The target is a ComF family protein from Pedobacter, or possibly one domain of it. The site is a largely helical surface, with adjoining loop and strand residues, that mixes polar, charged and hydrophobic side chains. The binder is a 115-residue nanobody.

Target sequence: MGRVPMHAAMAMLYFRKGAKVQNLIHNLKYNGRTDVGVLLGNMLGERLKASVLYESVDLIVPVPLHRKKYKHRGYNQCSFIAEGIAEKMEIAFSEEILLRNHATESQTKKSRYNRYENMQDVFKVNDQASIVGKHILLVDDVITTGATLEACANELLNSGAAKVSIAALAFAE

Starting nanobody: QVQLQESGGGLVQAGGSLRLSCAVSGISVGDSLMYWYRQAPGKQRELVAIIIDDGLPLYADSAKGRFTISRDNTKNTVYLQMDNLKPEDTAVYYCNAYDDGDDYWGQGTQVTVSS

All structures and outcomes here come from computer modelling, and none has been measured. Numbering runs sequentially along each chain, with no antibody scheme. Every substitution is in the nanobody, and each round starts from the incumbent, the best design so far.

## Round 1

At the start, D53 in CDR2 forms a salt bridge with target K20, L58 lies against target L39 and M43, and Y98 in CDR3 hydrogen-bonds to target H26. Should D53→E, L58→R and Y98→F be considered a gain-of-binding combination?

Prediction: No, it loses a great deal of binding and is dropped. The model cannot place it reliably. A charge beside hydrophobic residues or the missing hydroxyl could be responsible, but the effects cannot be separated.

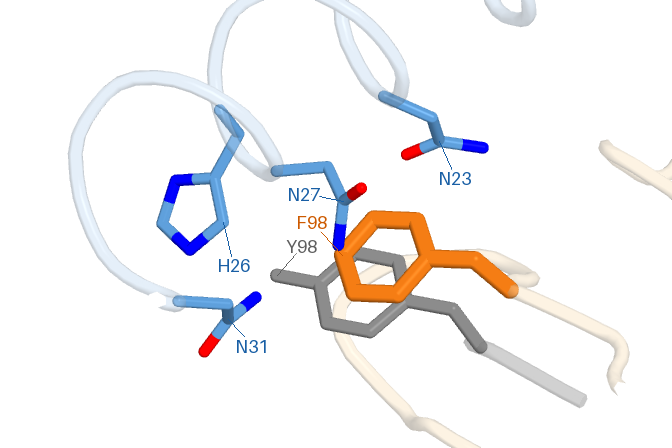
Y98→F near target N23, H26, N27 and N31, with the old side chain gray, the new one orange and target residues blue. In every panel, a dashed line is a polar contact in that particular model; the text follows the consensus of the predictions, so the two can differ.

## Round 2

In CDR1, D31 grazes target K20 and Y35 hydrogen-bonds to target N27. How should a variant with D31→S and Y35→W rank against the incumbent?

Prediction: Far below it, with no dependable pose. Tryptophan may be too broad for the space at position 35, though the serine could also contribute.

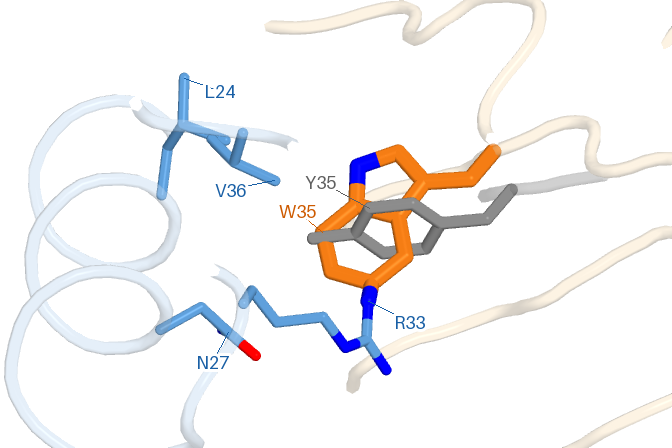
Y35→W with target L24, N27, R33 and V36.

## Round 3

Y35→W now comes with N96→Y in CDR3. The original residues hydrogen-bond to target N27 and R33, respectively. Is this an improvement or a regression?

Prediction: A regression, and its placement is uncertain. Two larger side chains may crowd the same polar patch.

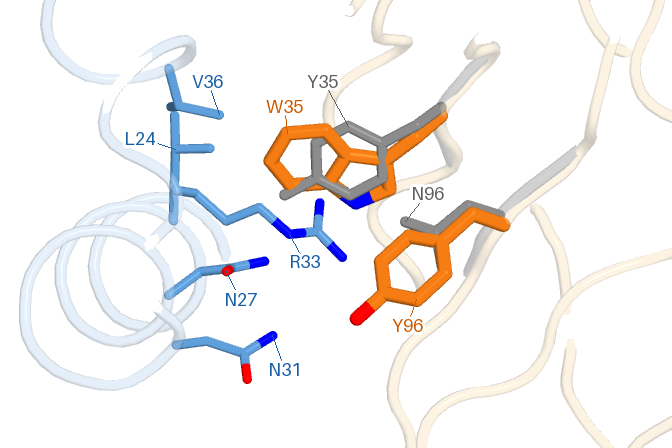
Y35→W and N96→Y laid onto the incumbent's pose, near target N27, N31 and R33.

## Round 4

G30 and D31 only brush target K20, while Y98 rests on target N27 and N31 and bonds to H26. After G30→S, D31→W and Y98→R, does the nanobody bind more or less avidly?

Prediction: Much less avidly, it seems, and no convincing complex forms. Arginine would put a positive charge near target R33 in place of a flat ring, but the CDR1 changes may matter too.

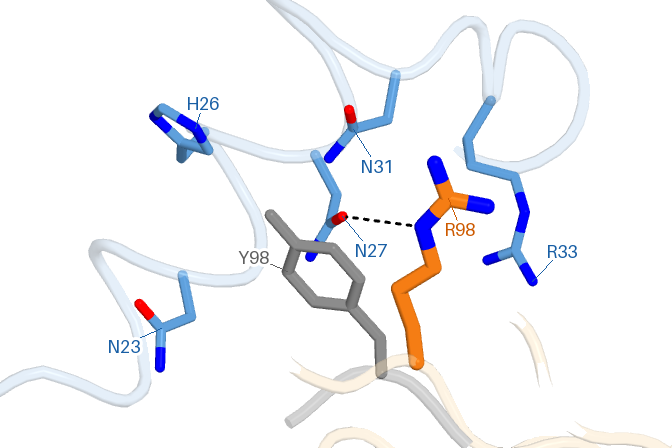
Y98→R with target H26, N27, N31 and R33.

## Round 5

Y59 in CDR2 has only a glancing contact with target L39, whereas Y98 engages target H26, N27 and N31. Do Y59→W and Y98→L bring a gain of binding?

Prediction: No, binding falls and the pose is unreliable. Leucine offers neither a ring nor a hydrogen bond, which may suit these polar neighbours poorly.

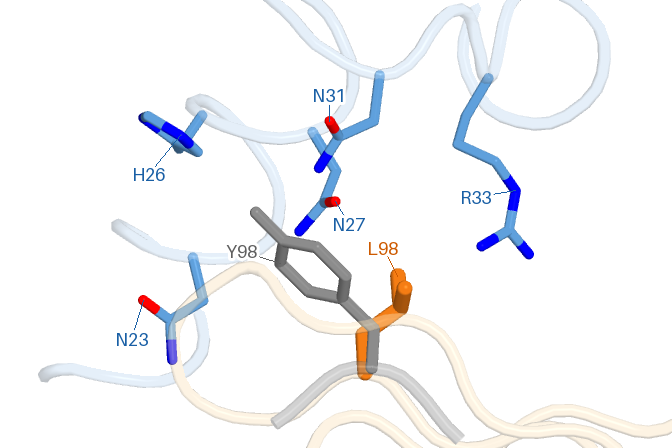
Y98→L with target N23, H26, N27 and N31.

## Round 6

D31→F replaces a residue that skims target K20, and Y35→R replaces a hydrogen-bond partner of target N27. Where does this variant rank against the incumbent?

Prediction: Far below, without a trustworthy pose. An arginine at 35 might be repelled by target R33, although the phenylalanine's part is unknown.

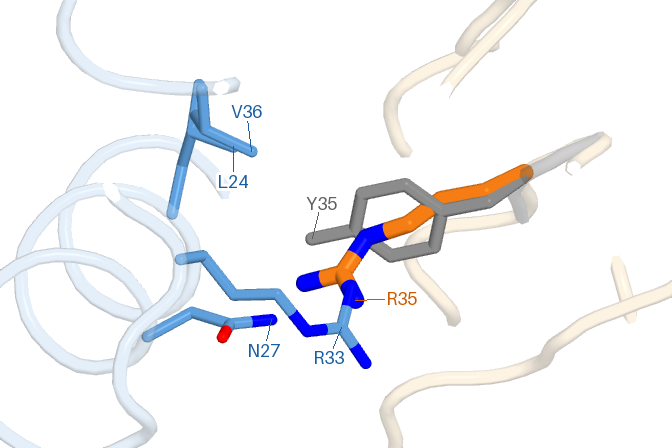
Y35→R laid onto the incumbent's pose, near target L24, N27, R33 and V36.

## Round 7

I50 in CDR2 touches target V36, Y59 grazes target L39, and Y98 bonds to target H26. In terms of binding, are I50→L, Y59→N and Y98→W an improvement or a regression?

Prediction: Neither; the variant performs on par, so the incumbent stays. L50 reaches both V36 and L39 on the target, and N59 remains marginal. W98 still covers target N27 and N31, and now hydrogen-bonds to N23. Elsewhere, Y35 gains contact with target V36, while nanobody R71 approaches the like-charged target K20. Tryptophan shares tyrosine's pairing of a ring with a hydrogen-bond donor, which may be what position 98 needs.

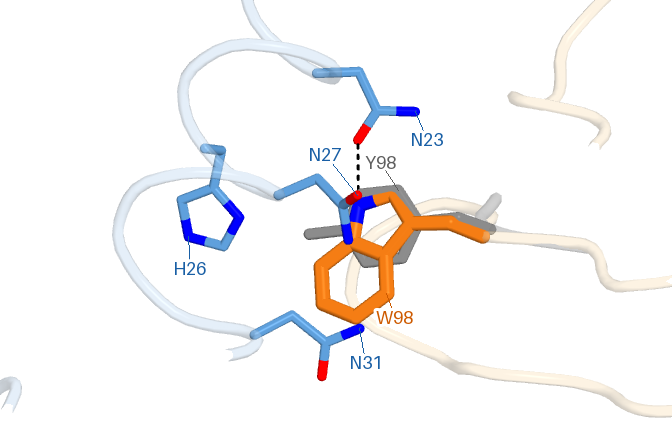
Y98→W with target N23, H26, N27 and N31.

## Round 8

Y35 bonds to target N27, and D53 pairs with target K20. After Y35→W and D53→W, is binding more or less avid?

Prediction: Far less avid, it seems, with no settled pose. All three variants carrying W35 have fared poorly, which casts suspicion on its bulk, though it has never been tried alone.

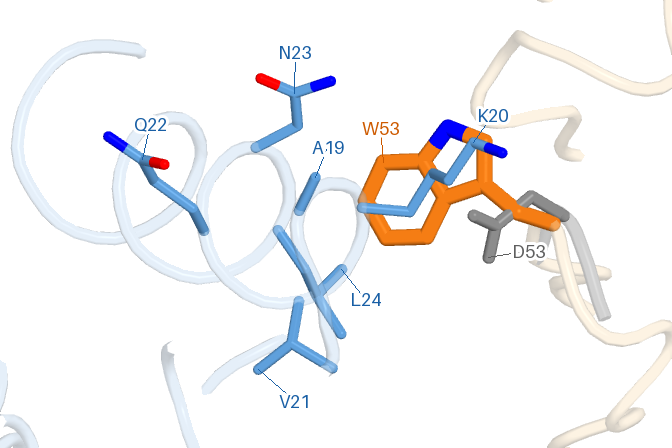
D53→W laid onto the incumbent's pose, near target K20, Q22, N23 and L24.

## Round 9

D53→K reverses the charge facing target K20, and L58→I reshapes the side chain on target L39 and M43. Is this a gain-of-binding variant?

Prediction: No, binding is neutral and the incumbent stands. K53 still lies against target K20, without the salt bridge. I58 keeps both hydrophobic contacts, and I50 picks up target L39. The salt bridge therefore looks dispensable, unless the added packing makes up for it.

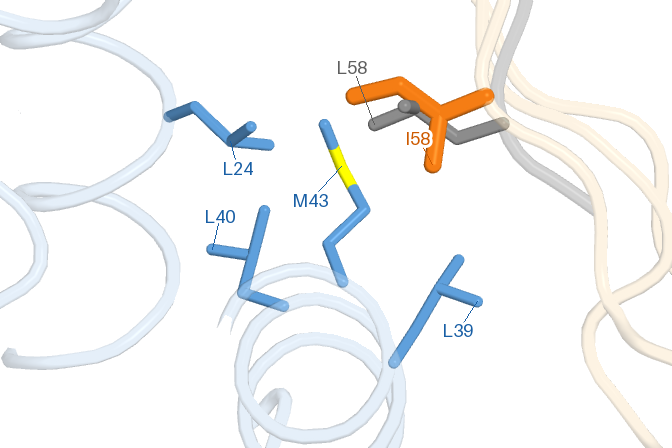
L58→I with target L24, L39, L40 and M43.

## Round 10

G30 lies just within reach of target K20, and D103 in CDR3 forms a salt bridge with target R33. How should G30→Q with D103→H rank against the incumbent?

Prediction: Far below it, and the model finds no firm placement. Histidine may be an awkward partner for the arginine, or CDR1 may depend on glycine's flexibility.

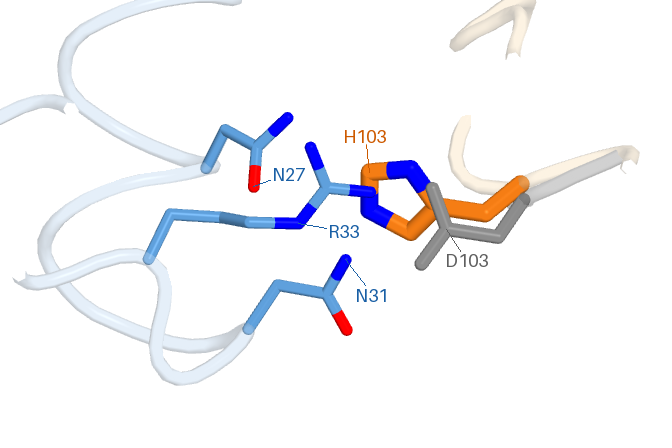
D103→H laid onto the incumbent's pose, near target N27, N31 and R33.

## Round 11

L33 in CDR1 sits against target N23 and L24, and Y35 bonds to target N27. Do L33→F and Y35→I make an improvement or a regression?

Prediction: A large regression, with the pose left in doubt. Adding a ring at 33 while removing one at 35 may spoil the fit against the helix.

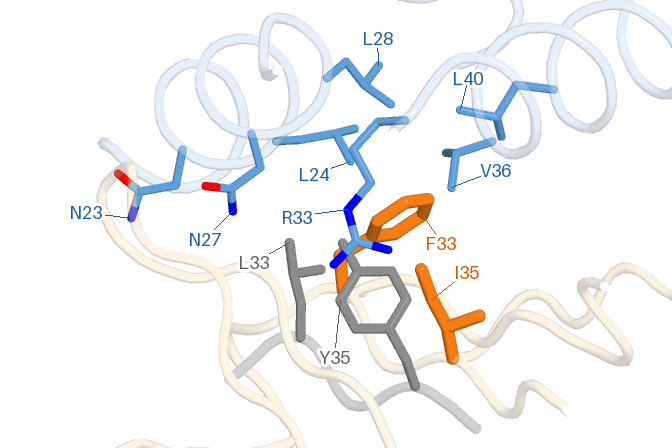
L33→F and Y35→I with target N23, L24, N27, R33 and V36.

## Round 12

Y35→F removes the hydroxyl that bonds to target N27, and I52→L alters a CDR2 residue with no lasting target contact. Does the nanobody now bind more or less avidly?

Prediction: More avidly, it seems, and this variant becomes the incumbent. F35 rests against target R33, while L52 reaches target L24. The new hydrophobic contact is a plausible benefit, though neither substitution is isolated. The result suggests that a six-membered ring at 35 matters more than the hydrogen bond.

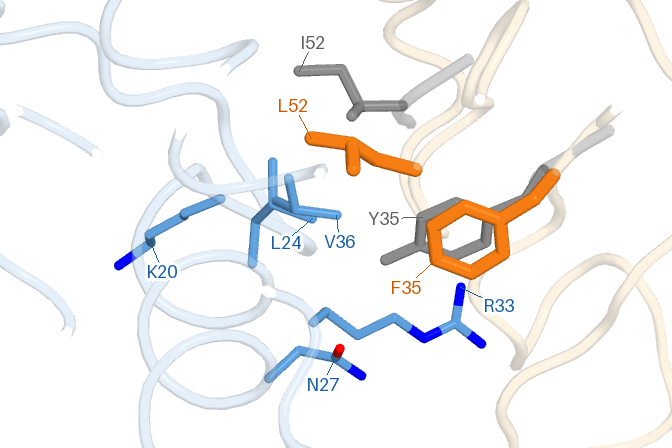
Y35→F and I52→L with target L24, N27, R33 and V36.

## Round 13

In the new incumbent, F35 lies on target R33 and D53 hydrogen-bonds to target N23. Should F35→Y with D53→E be considered a gain-of-binding variant?

Prediction: Yes, it gains binding, and both substitutions are carried forward. Y35 recovers the bond to target N27 while staying against R33, and E53 keeps the bond to target N23. The restored hydroxyl may help, as may glutamate's longer reach. E53 was also in round 1, so that loss more likely came from its companions.

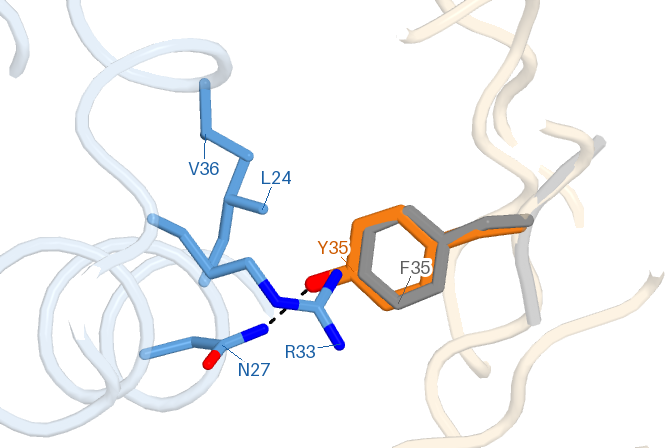
F35→Y with target L24, N27, R33 and V36.

## Round 14

S28 in CDR1 makes no steady contact, while D103 pairs with target R33. How does a variant with S28→T and D103→N rank against the incumbent?

Prediction: Level with it, so neither substitution is kept. T28 also has no regular partner, and N103 hydrogen-bonds to target N31 and R33. A neutral amide of aspartate's size can apparently stand in for the charge.

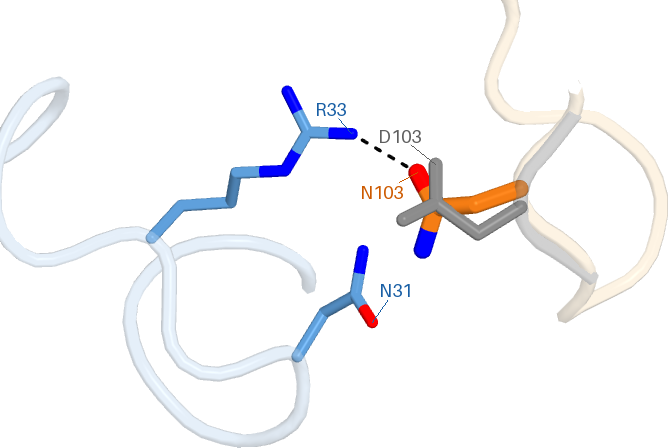
D103→N with target N31 and R33.

## Round 15

L33 now touches target N23, L24 and N27, and L56 in CDR2 has no consistent partner. Are L33→I and L56→E an improvement or a regression?

Prediction: Neither, and the incumbent remains. E56 forms a salt bridge with target K20, but I33 and Y98 both lack their predecessors' packing against target N27 in the incumbent. The gain and the losses may cancel.

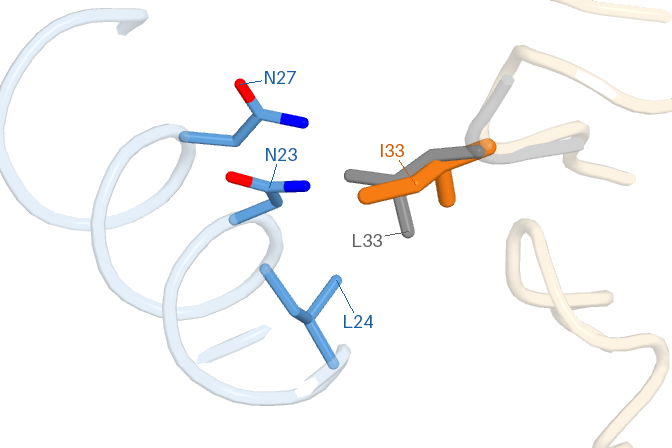
L33→I with target N23, L24 and N27.

## Round 16

Y35 engages target N27 and R33, I50 lightly touches target L24, V36 and L39, and N96 bonds to target R33. After Y35→Q, I50→Y and N96→Q, is binding more or less avid?

Prediction: Much less avid, it seems, and no credible pose emerges. Losing the ring at 35, crowding position 50 or lengthening the amide at 96 could each be the cause.

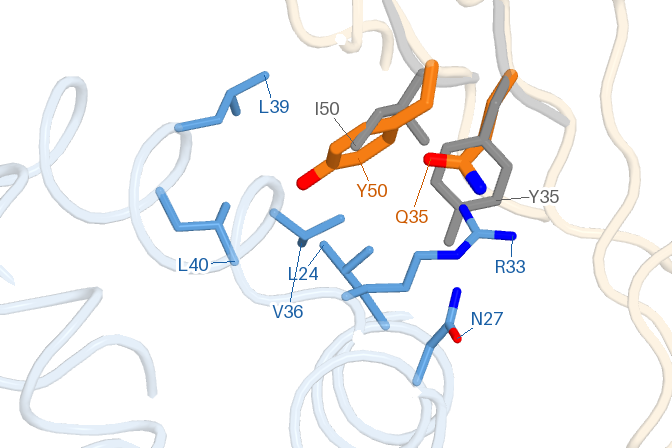
I50→Y and Y35→Q laid onto the incumbent's pose, near target N27, R33, V36 and L39.

## Round 17

L58 lies on target L39 and M43, D99 in CDR3 has no stable contact, and D103 pairs with target R33. Do L58→G, D99→G and D103→N bring a gain of binding?

Prediction: Yes, and all three are kept. G58 only skims its former partners, G99 has no steady contact, and N103 hydrogen-bonds to target R33. The pose shifts: the backbone of D31 bonds to target N23, Y35 meets target V36, and L52 trades target L24 for L13. Nanobody D54 loses its contact with target K20.

Removing the leucine may let the nanobody settle differently, but the contacts do not show which substitution helps. N103 brought no gain with its partner in round 14, which points tentatively to the glycines.

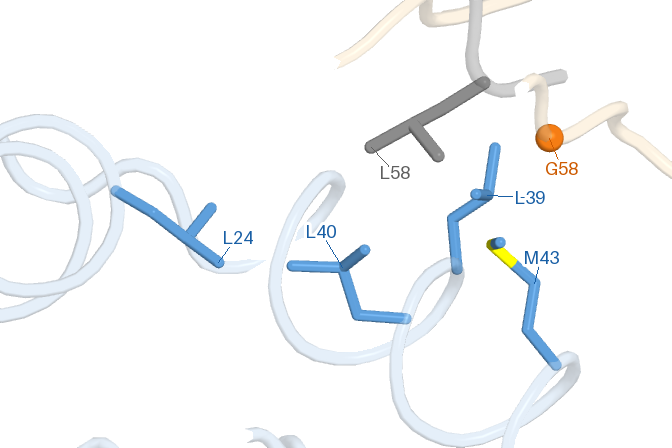
L58→G with target L24, L39, L40 and M43.

## The resulting design

The round 17 variant is the overall best, carrying I52→L, D53→E, L58→G, D99→G and D103→N. It is predicted to bind far better than the starting nanobody, though its modelled interface is only moderately confident.

Final nanobody: QVQLQESGGGLVQAGGSLRLSCAVSGISVGDSLMYWYRQAPGKQRELVAIILEDGLPGYADSAKGRFTISRDNTKNTVYLQMDNLKPEDTAVYYCNAYGDGDNYWGQGTQVTVSS

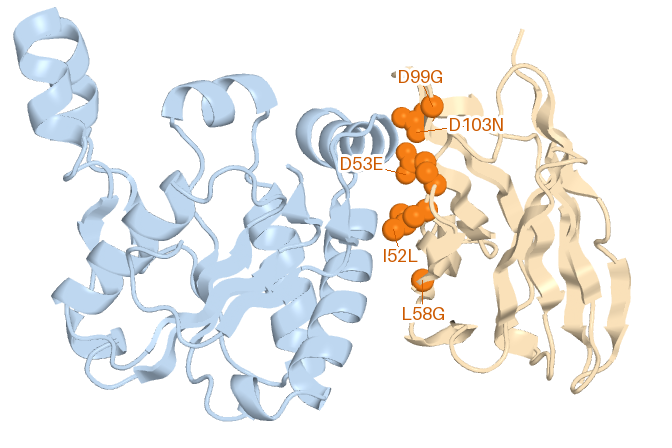
The whole final complex, with the target pale blue, the nanobody pale orange and the side chains that differ from the start as orange spheres.

## What this target wants

The predictions favor aromatic and small polar side chains around target N23, H26, N27, N31 and R33. Nanobody position 35 suits tyrosine or phenylalanine, and position 98 suits a ring that can donate a hydrogen bond, tyrosine or tryptophan. Position 96 keeps its asparagine, and 103 accepts aspartate or asparagine, all facing target R33. Leucine or isoleucine at 33 lies against target N23 and L24, while E53 bonds to N23.

On the hydrophobic side, the final model places nanobody L52 on target L13 and L40, L56 on target M12 and M43, and L47 on target V36 and L39. Position 58 can be as small as glycine. Framework residues Y37, D61 and K64 add polar links to target R33 and D35, K88, and E46, respectively. Like L47, they were never varied, so their importance is untested.

The predictions disfavor variants with tryptophan or a non-aromatic residue at 35, phenylalanine, leucine or arginine at 98, larger residues at 96, arginine at 58, or rings at 33, 50 and 103. Each of these appeared alongside other substitutions, so the warnings are inferences, best supported at positions 35 and 98.